How does an antibody grip a surface that sets greasy side chains among amides and acids? That is the problem posed by this mostly helical site on a DUF2007 domain-containing protein from Parvularculaceae. A binder has to cover the nonpolar patches without stranding the polar groups beside them. All structures and binding outcomes here come from computation, not measurement.

Target sequence: MSLVEIMILEDAGSISFVENVLRSENIVFRVAGDDHSPGRRPRLLVAKDDLEHAYNLLIEIGFEKRVYSKPRLGLQ

Starting antibody Fv: VH: EVQLQQSGAELVRPGASVKLSCKASGYTSTDIFFHWVKQTPVHGLEWIGAILPPDGNSVYNQKFKGKATLTADISSTTAYMELRSLTSEDSAVYFCISPPPGSQNDYWGQGTTLTVSS VL: DIVMTQSPSSLAVSAGEKVTLSCKSSQSHLYKRSGQRLLAWYQQKPGLSPTLLIYWTSKRESGVPDRFTGSGSGTDFTLTITSVQAEDLAVYYCKQGGVFMTFGGGTKLEIK

A model of the two together, with the target as the first chain:
């Protein structure tokens, strides 16, 4: 399974909400961020096959300023 | 076992507000979305929005922003929808929907009929 | 925004006949994998709430008779009833999406 990092998560409330939205949309994802490094924040990764769906969804639920740009994600 | 029980029919005047409720029982967790859907003969089924009760976060169909406000009470496992500035266009049957965690089994409440009439 | 278009709007058939109901999505390639996983069919009998028949395009919900078959991909999806029975009198809706739900306009099935 190929996962693509799509945004950095800023706080615990955002993590729970985003996870439940993605789960409800049947998007394959992972939150990476238990490396214990100060200053590192959790990162959201989604399956490559779900990338466009996740991108559009995250924008629609209010994360347009946090989700990575289409060129960075390899989206047309 | 899993049930969504909605509040009873409402007859209200134009300009008023109404608050509809949907009580869940038989669920093992409230970390799931509760959705609201409007049904009319003209428009069929229209999704209004959803709320995630532990966080209180809501998402709305843009058509219903400003009309509907979703809230929830975790302690009573009850979701609420307030409809404001009622007009005859708001007369409909309203359903709540909540799939159990990790399930594709959407459970629908029995529906609440709202009639907005002078 | 996704629009789900169902056809026909209504039809009447004799018991035992085969019927095929159509549901078409306005969006195709953006949701190749998740589009099929978020396509469902509901049955609403008169006076009752909708009930789930088919999820993930083709998976029957527990207790649904095997005469109900869902299929499709891309933008085109169908619900087939291979031997319609009197209790199948209902409006049938397709739905796209999980959190953001979009319903089709429905197909009313009547039994002659």
């Amino acid at each position: 399974m190929s996962l693509v990092e799509i945004m950095i998560l800023e706080d615990a409330g955002s993590i729970s909400f985003v996870e439940n939205v993605l789960r409800s949309e049947n998007i394959v994802f992972r939150v990476a961020g238990d490396d214990h490094s100060p200053g590192r924040r959790p990162r959201l990764l989604v399956a490559k096959d779900d990338l466009e769906h996740a991108y559009n969804l995250l924008i629609e639920i209010g994360f347009e300023k946090r989700v990575y740009s289409k060129p960075r994600l390899g989206l047309q | 076992e899993v049930q969504l029980q909605q509040s009873g029919a409402e007859l209200v005047r134009p300009g008023a507000s109404v608050k509809l409720s949907c009580k869940a029982s038989g669920y093992t967790s409230t970390d799931i979305f509760f959705h609201w859907v409007k049904q009319t003969p003209v428009h069929g089924l229209e999704w209004i929005g959803a709320i995630l009760p532990p966080d209180g976060n809501s998402v709305y169909n843009q058509k219903f922003k400003g009309k509907a406000t979703l809230t929830a009470d975790i302690s009573s496992t009850t979701a609420y929808m307030e409809l404001r500035s009622l007009t005859s266009e708001d007369s409909a049957v309203y359903f709540c929907i909540s799939p159990p965690p990790g399930s594709q089994n959407d459970y629908w409440g029995q529906g609440t009929t709202l009639t907005v009439s002078s | 925004d996704i629009v789900m278009t169902q056809s026909p709007s209504s039809l009447a058939v004799s018991a035992g006949e085969k019927v095929t109901l159509s549901c078409k999505s306005s969006q195709s390639h953006l949701y190749k994998r998740s589009g099929q996983r978020l396509l469902a069919w509901y049955q609403q009998k008169p006076g009752l709430s909708p009930t789930l028949l088919i999820y993930w395009t083709s998976k029957r919900e527990s207790g649904v008779p095997d005469r109900f078959t869902g299929s499709g991909s891309g933008t085109d999806f169908t619900l087939t009833i291979t031997s319609v029975q009197a209790e199948d009198l209902a409006v049938y809706y397709c739905k796209q999406g999980g959190v953001f739900m979009t319903f089709g306009g429905g197909t009313k099935l009547e039994i002659k």

Numbering runs sequentially along each chain. Antibody residues are marked heavy or light, and all others belong to the target. Each trial is made on the current lead, initially the starting design, and compared with it.

## Trial 1: light 29 and 30

What does light H29R+L30G do at the rim of the site? In CDR-L1, light H29 only grazes E52, while light L30 brushes E52, H53 and N56.

Result: Predicted binding is essentially unchanged, and the current lead stays. The arginine gains a salt bridge with E60 and a backbone hydrogen bond with N56, and light R33 switches its salt bridge from D50 to D49. Exposed ion pairs compete with water, which may explain the lack of gain.

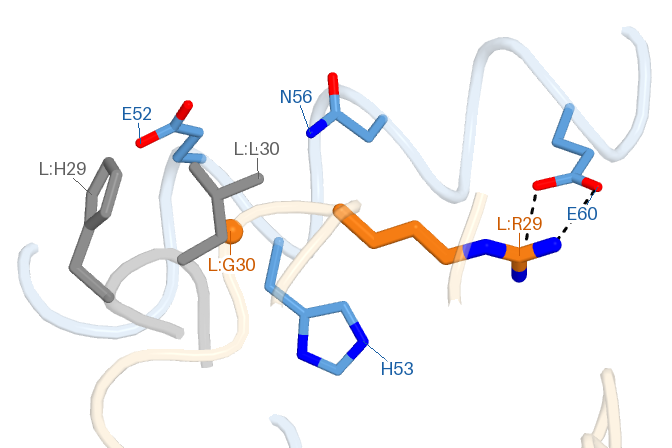
Light H29R+L30G near E52, H53, N56 and E60, with the old binder laid onto the new pose; old side chains are gray, new ones orange and target residues blue. In every panel, a dashed line is a polar contact in that particular model; the discussion ignores those that don't recur across predictions.

## Trial 2: light 38 and 56

How does light L38Y+W56N fare? Light L38 rests against E25 and N26, and light W56 in CDR-L2 just reaches N26.

Result: The pair is predicted to destabilize the complex greatly, leaving no reliable pose. Tyrosine may crowd the leucine's space, or asparagine may fail to replace the support of the tryptophan ring.

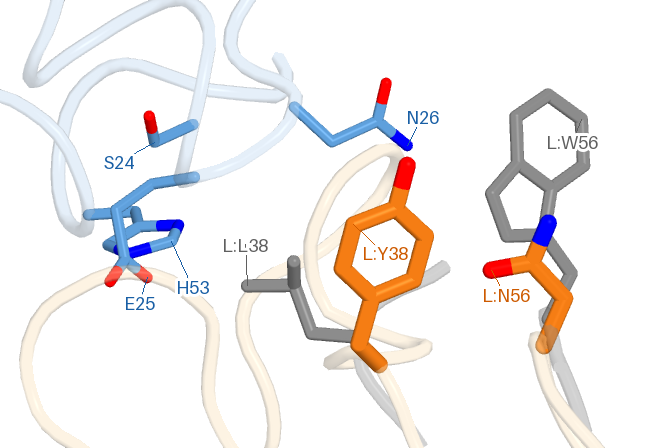
Light L38Y+W56N beside target S24, E25, N26 and H53.

## Trial 3: heavy 33 and light 99

What follows from enlarging two nonpolar residues with heavy F33W + light V99L? Heavy F33 contacts F17, N20 and V21. Light V99 lies against S24 and E25, with a backbone hydrogen bond to E25.

Result: This variant is predicted to bind far more weakly and cannot be placed with confidence. The added bulk may not fit, though this trial cannot say at which position.

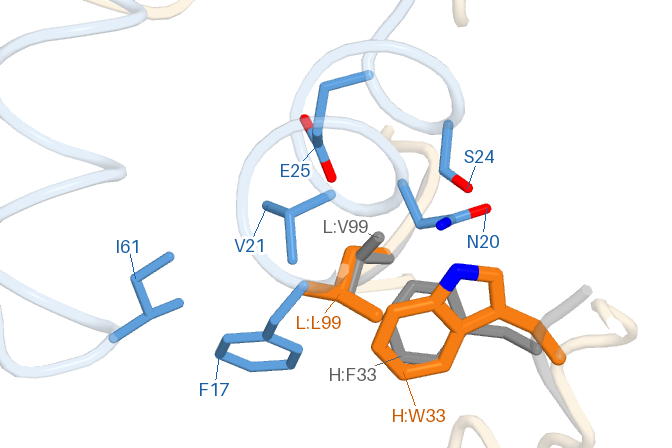
Heavy F33W + light V99L, laid onto the earlier design's pose, near F17, N20, V21 and E25.

## Trial 4: heavy 52 and light 34

What about heavy L52I + light S34R? Heavy L52 in CDR-H2 touches F17 and N20, while light S34 sits against H53 and hydrogen-bonds to it.

Result: These substitutions are predicted to weaken binding. The arginine leaves H53 for a salt bridge with D50, and isoleucine touches F17 and V21. Despite new contacts from heavy P53 and P54, heavy D31 loses its bond to N20 and heavy F33 loses F17 and V21. The gains apparently do not repay the losses.

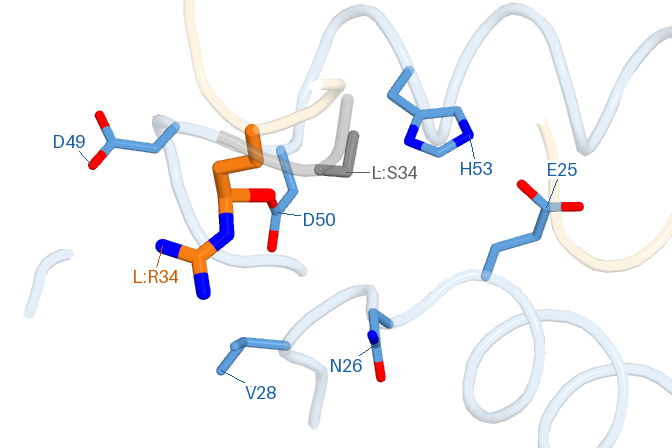
Light S34R with target D49, D50 and H53.

## Trial 5: heavy 33 and light 34

How do the smaller side chains of heavy F33I + light S34A behave? They replace the ring against F17, N20 and V21, and the serine bonded to H53.

Result: The change is predicted to be severely damaging, and no dependable pose emerges. Isoleucine lacks a flat aromatic face and alanine lacks a hydroxyl, so either could be responsible.

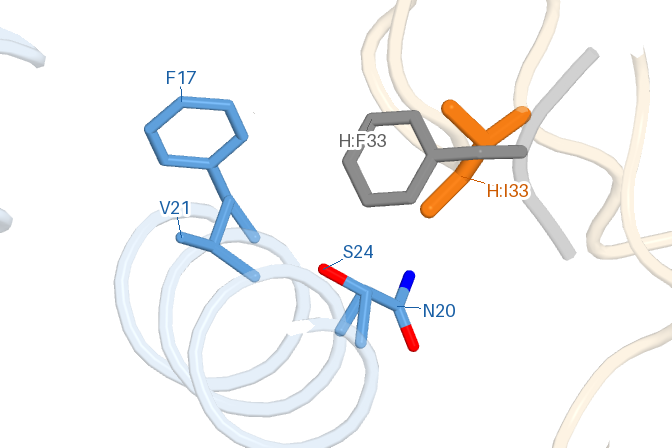
Heavy F33I beside target F17, N20, V21 and S24.

## Trial 6: heavy 31 and light 98

What happens with heavy D31S + light G98L? Heavy D31 hydrogen-bonds to N20, and light G98 in CDR-L3 makes a backbone hydrogen bond with E25.

Result: Binding is predicted to weaken sharply, with the pose left uncertain. Glycine lets a backbone approach closely, so leucine may obstruct the approach to E25. The shorter serine might also fall short of N20.

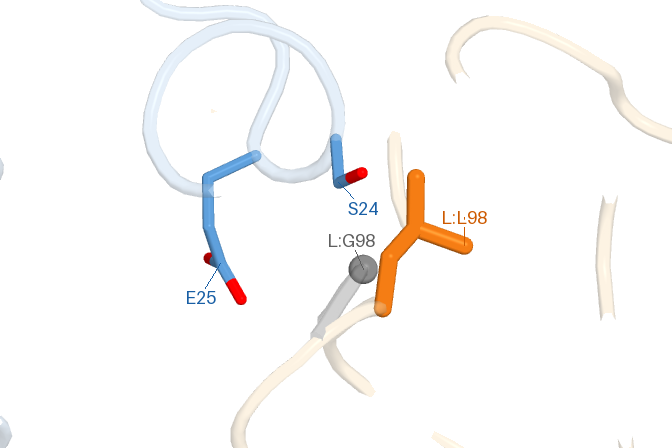
Light G98L next to target S24 and E25.

## Trial 7: heavy 57 and light 33

How does the site receive heavy N57Y + light R33D? Heavy N57 leans on F17. Light R33 lies against D49 and forms a salt bridge with D50.

Result: The variant is predicted to bind more weakly. Tyrosine spreads across G13, S14 and F17, but the aspartate finds no lasting partner. Light R37 takes up a salt bridge with D50, while light F100 loses its backbone bond to E25. Placing an acid near two target acids plausibly contributes to the decline.

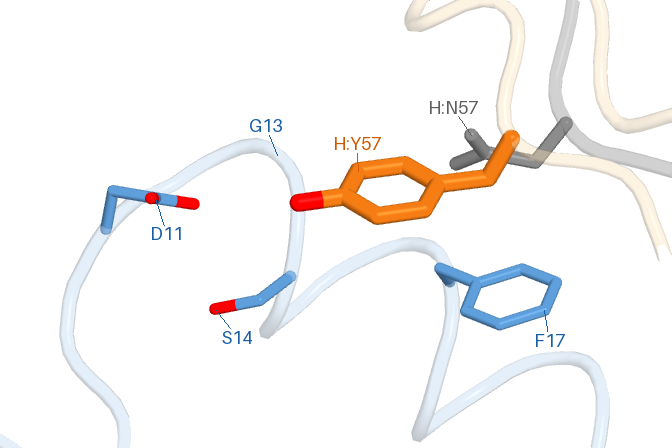
Heavy N57Y near target G13, S14 and F17.

## Trial 8: light 33 and 37

What if two arginines become neutral amides, as in light R33N+R37N? Light R33 engages D49 and D50, while light R37 contacts N26 and shares a backbone hydrogen bond with it.

Result: This is predicted to be very damaging, and no trustworthy pose remains. Losing both reach and positive charge opposite an acidic patch is a likely cause.

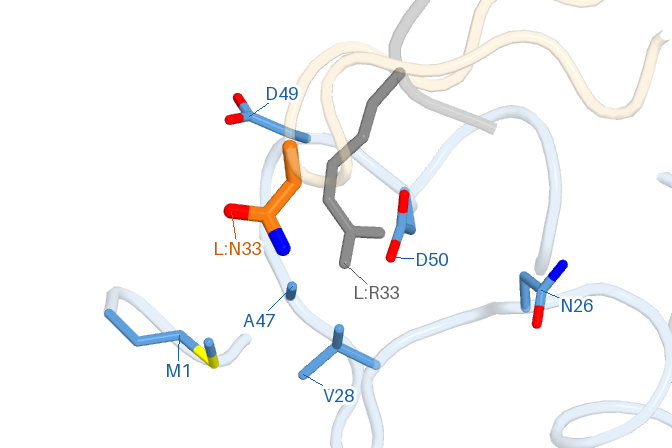
Light R33N, laid onto the earlier design's pose, near N26, D49 and D50.

## Trial 9: light 31 and 97

Where does light Y31R+G97I take the design? Light Y31 rests on H53, and light G97 makes only glancing contact with E25.

Result: The complex is predicted to be strongly destabilized, with no clear pose. A branched side chain might distort CDR-L3 near E25, although the arginine's part cannot be separated out.

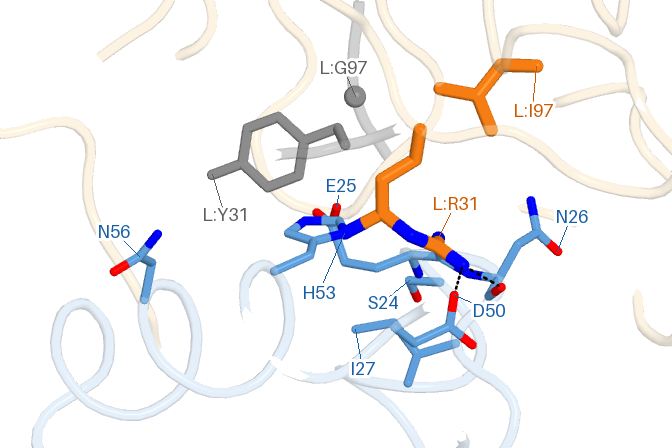
Light Y31R+G97I near target E25, N26, H53 and N56.

## Trial 10: heavy 54 and 55

What comes of heavy P54E+D55S in CDR-H2? Heavy P54 has no consistent target contact, and heavy D55 skims G13, S16 and F17.

Result: The pair is predicted to strengthen binding and is carried forward in the current lead. The glutamate stays clear of the target, and serine only brushes G13 and F17, so contacts do not explain the gain. Removing proline may let the loop settle differently.

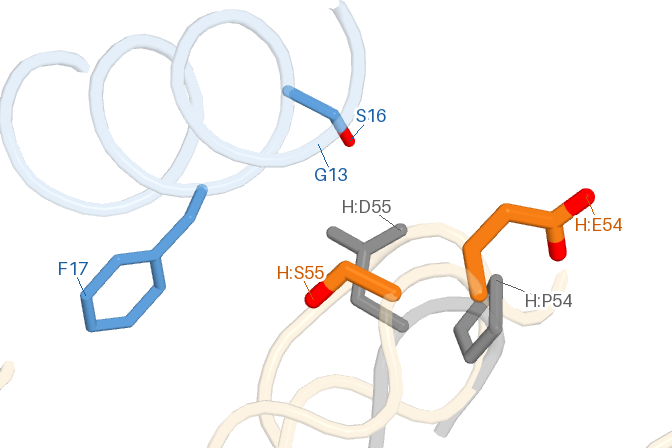
Heavy P54E+D55S near target G13, S16 and F17.

## Trial 11: heavy 52 and light 34

How do the polar groups of heavy L52Y + light S34N fit? Heavy L52 contacts F17 and N20, and light S34 hydrogen-bonds to H53.

Result: Weaker binding is predicted. Tyrosine lies against S16, F17 and N20 and hydrogen-bonds to S16 and N20, while asparagine keeps the bond to H53. However, light R37 loses its backbone bond to N26, and light V99 trades packing on E25 for V21. The new bonds may not repay the cost of taking polar groups out of water.

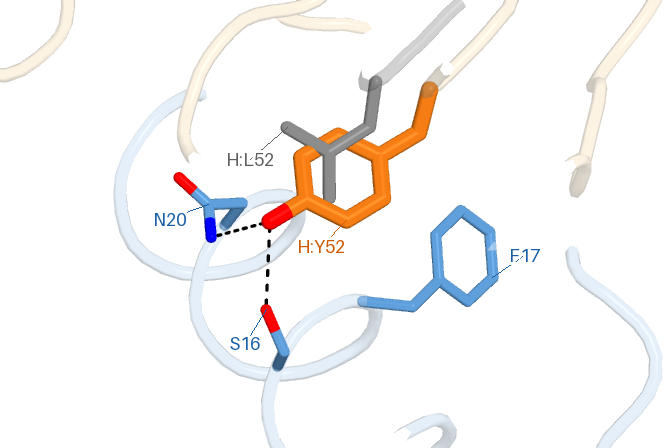
Heavy L52Y beside target S16, F17 and N20.

## Trial 12: light 38 and 100

What is the effect of light L38W+F100N? Light L38 contacts E25 and N26. Light F100 covers L57, E60 and I61 and makes a backbone hydrogen bond with E25.

Result: The substitutions are predicted to weaken binding greatly, and the pose is unresolved. Asparagine is a poor match for L57 and I61, and tryptophan may crowd light 38, as tyrosine may have done earlier.

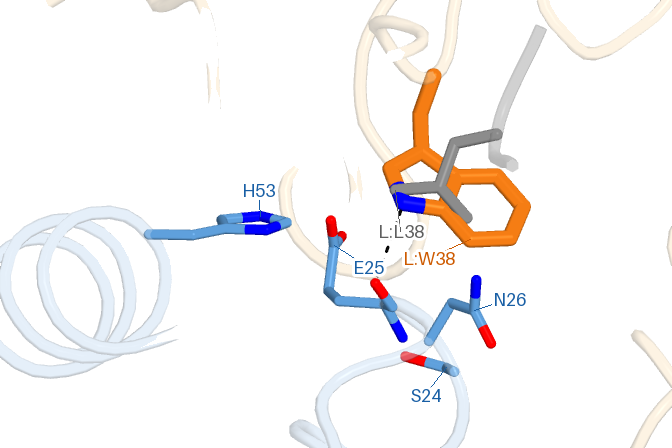
Light L38W near target S24, E25, N26 and H53.

## Trial 13: heavy 52 and 104

How does heavy L52F+Q104R compare? Heavy L52 lies against F17 and N20, whereas heavy Q104 in CDR-H3 makes no regular target contact.

Result: This pair is predicted to be advantageous and joins the current lead. Phenylalanine covers S16, F17 and N20, and light V99 gains V21, though the hydrogen bonds to N20 from heavy D31 and to N26 from light R37 drop out. A ring without tyrosine's hydroxyl may suit this patch. The arginine makes no steady contact but could help at a distance against an acidic target, so neither takes sole credit.

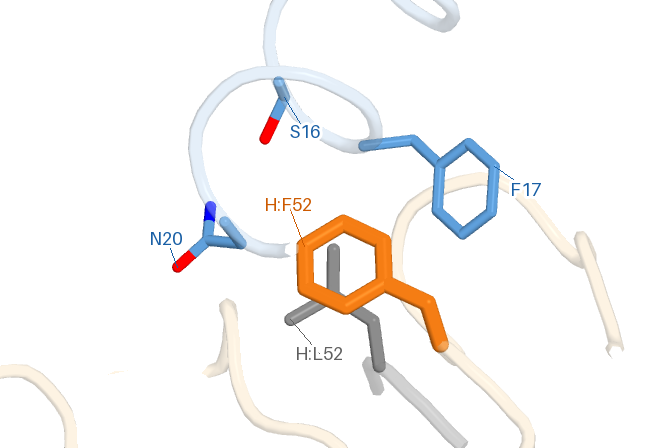
Heavy L52F beside target S16, F17 and N20.

## Trial 14: light 31 and 99

What does light Y31N+V99L bring? In the current lead, light Y31 contacts E52 and H53 and hydrogen-bonds to N56. Light V99 touches V21 and has a backbone bond with E25.

Result: The variant is predicted to bind more tightly and becomes the current lead. Leucine keeps the backbone bond and lies against both V21 and E25, while asparagine merely grazes D49. Heavy D31 now bonds to S16 and N20, and heavy F52 reaches V21 as heavy F33 lets go of F17 and V21.

Leucine may fill the space better than valine. Its presence here also points to heavy F33W as the likelier problem in trial 3, although the surrounding sequence has changed.

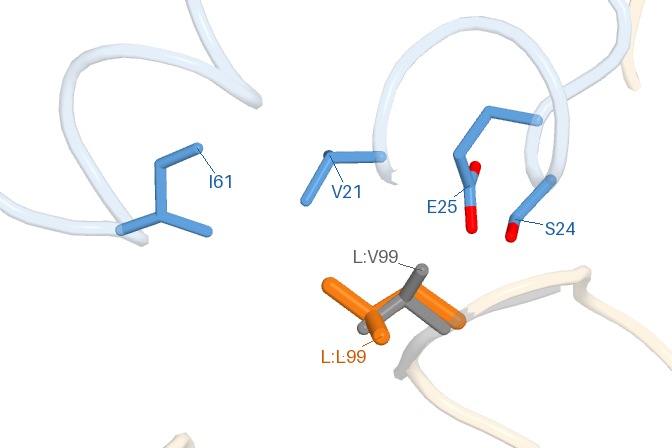
Light V99L near target V21, S24, E25 and I61.

## Trial 15: light 33 and 97

How does moving charge with light R33M+G97E play out? Light R33 contacts D49 and pairs with D50, and light G97 sits just within reach of E25.

Result: Binding is predicted to be much weaker, and the pose shifts. Methionine holds no steady contact, glutamate only skims S24, and heavy D31 loses its bond to N20. Removing a positive charge near D50 while adding a negative one near E25 probably works against this acidic surface.

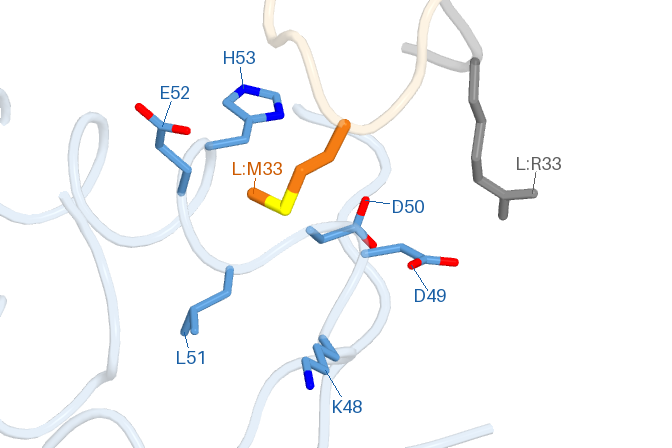
Light R33M, with the old binder laid onto the new pose, near D49, D50 and H53.

## Trial 16: heavy 57 and light 33

What happens when heavy N57G + light R33N shortens two side chains? Heavy N57 rests on F17, and light R33 engages D49 and D50.

Result: The pair is predicted to destabilize the complex substantially. Glycine scarcely reaches F17, heavy V59 moves from F17 to I61, and the new asparagine has no stable partner. Both the uncovered F17 and the missing salt bridge probably matter.

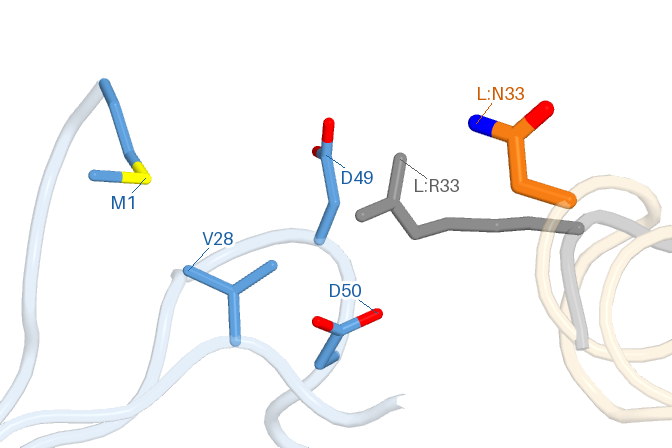
Light R33N near target V28, D49 and D50.

## What this target wants

The best design overall is the one from trial 14, carrying heavy L52F+P54E+D55S+Q104R and light Y31N+V99L. It is predicted to bind far more tightly than the starting design, with a moderately confident modelled interface.

Final sequence: VH: EVQLQQSGAELVRPGASVKLSCKASGYTSTDIFFHWVKQTPVHGLEWIGAIFPESGNSVYNQKFKGKATLTADISSTTAYMELRSLTSEDSAVYFCISPPPGSRNDYWGQGTTLTVSS VL: DIVMTQSPSSLAVSAGEKVTLSCKSSQSHLNKRSGQRLLAWYQQKPGLSPTLLIYWTSKRESGVPDRFTGSGSGTDFTLTITSVQAEDLAVYYCKQGGLFMTFGGGTKLEIK

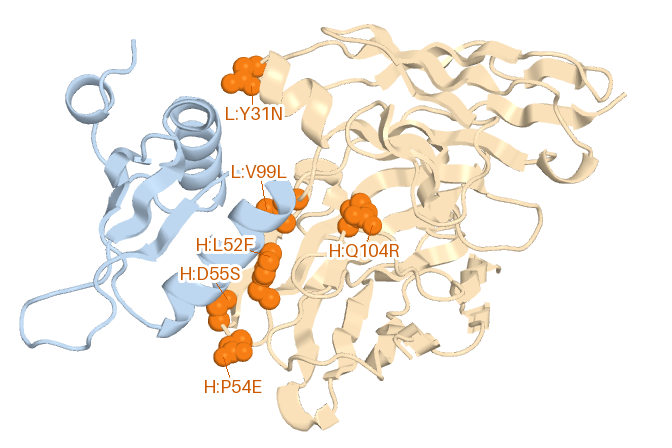
The whole final complex, with the target pale blue, the binder pale orange and side chains that differ from the start as orange spheres.

On the heavy chain, the predictions favor covering F17, N20 and V21. Phenylalanines at heavy 33 and 52 share this patch, heavy N57 and V59 flank F17, and heavy D31 hydrogen-bonds to S16 and N20.

On the light chain, they favor glycines at light 97 and 98 and leucine at light 99, with light 98 and 99 making backbone hydrogen bonds to E25. Light F100 supplies a nonpolar ring for L57 and I61. Light L38 and R37 meet N26, and the small polar light S34 bonds to H53. Light 33 appears to need a long, positive side chain facing D49 and D50, since every variant that replaced its arginine is predicted to bind more weakly.

The predictions argue against large rings at light 38, side chains on the two CDR-L3 glycines, replacing heavy F33, and adding acids opposite the target's own. Extra hydrogen bonds or salt bridges do not by themselves ensure a predicted gain. Because every trial changes two residues, each preference for a single position remains an inference.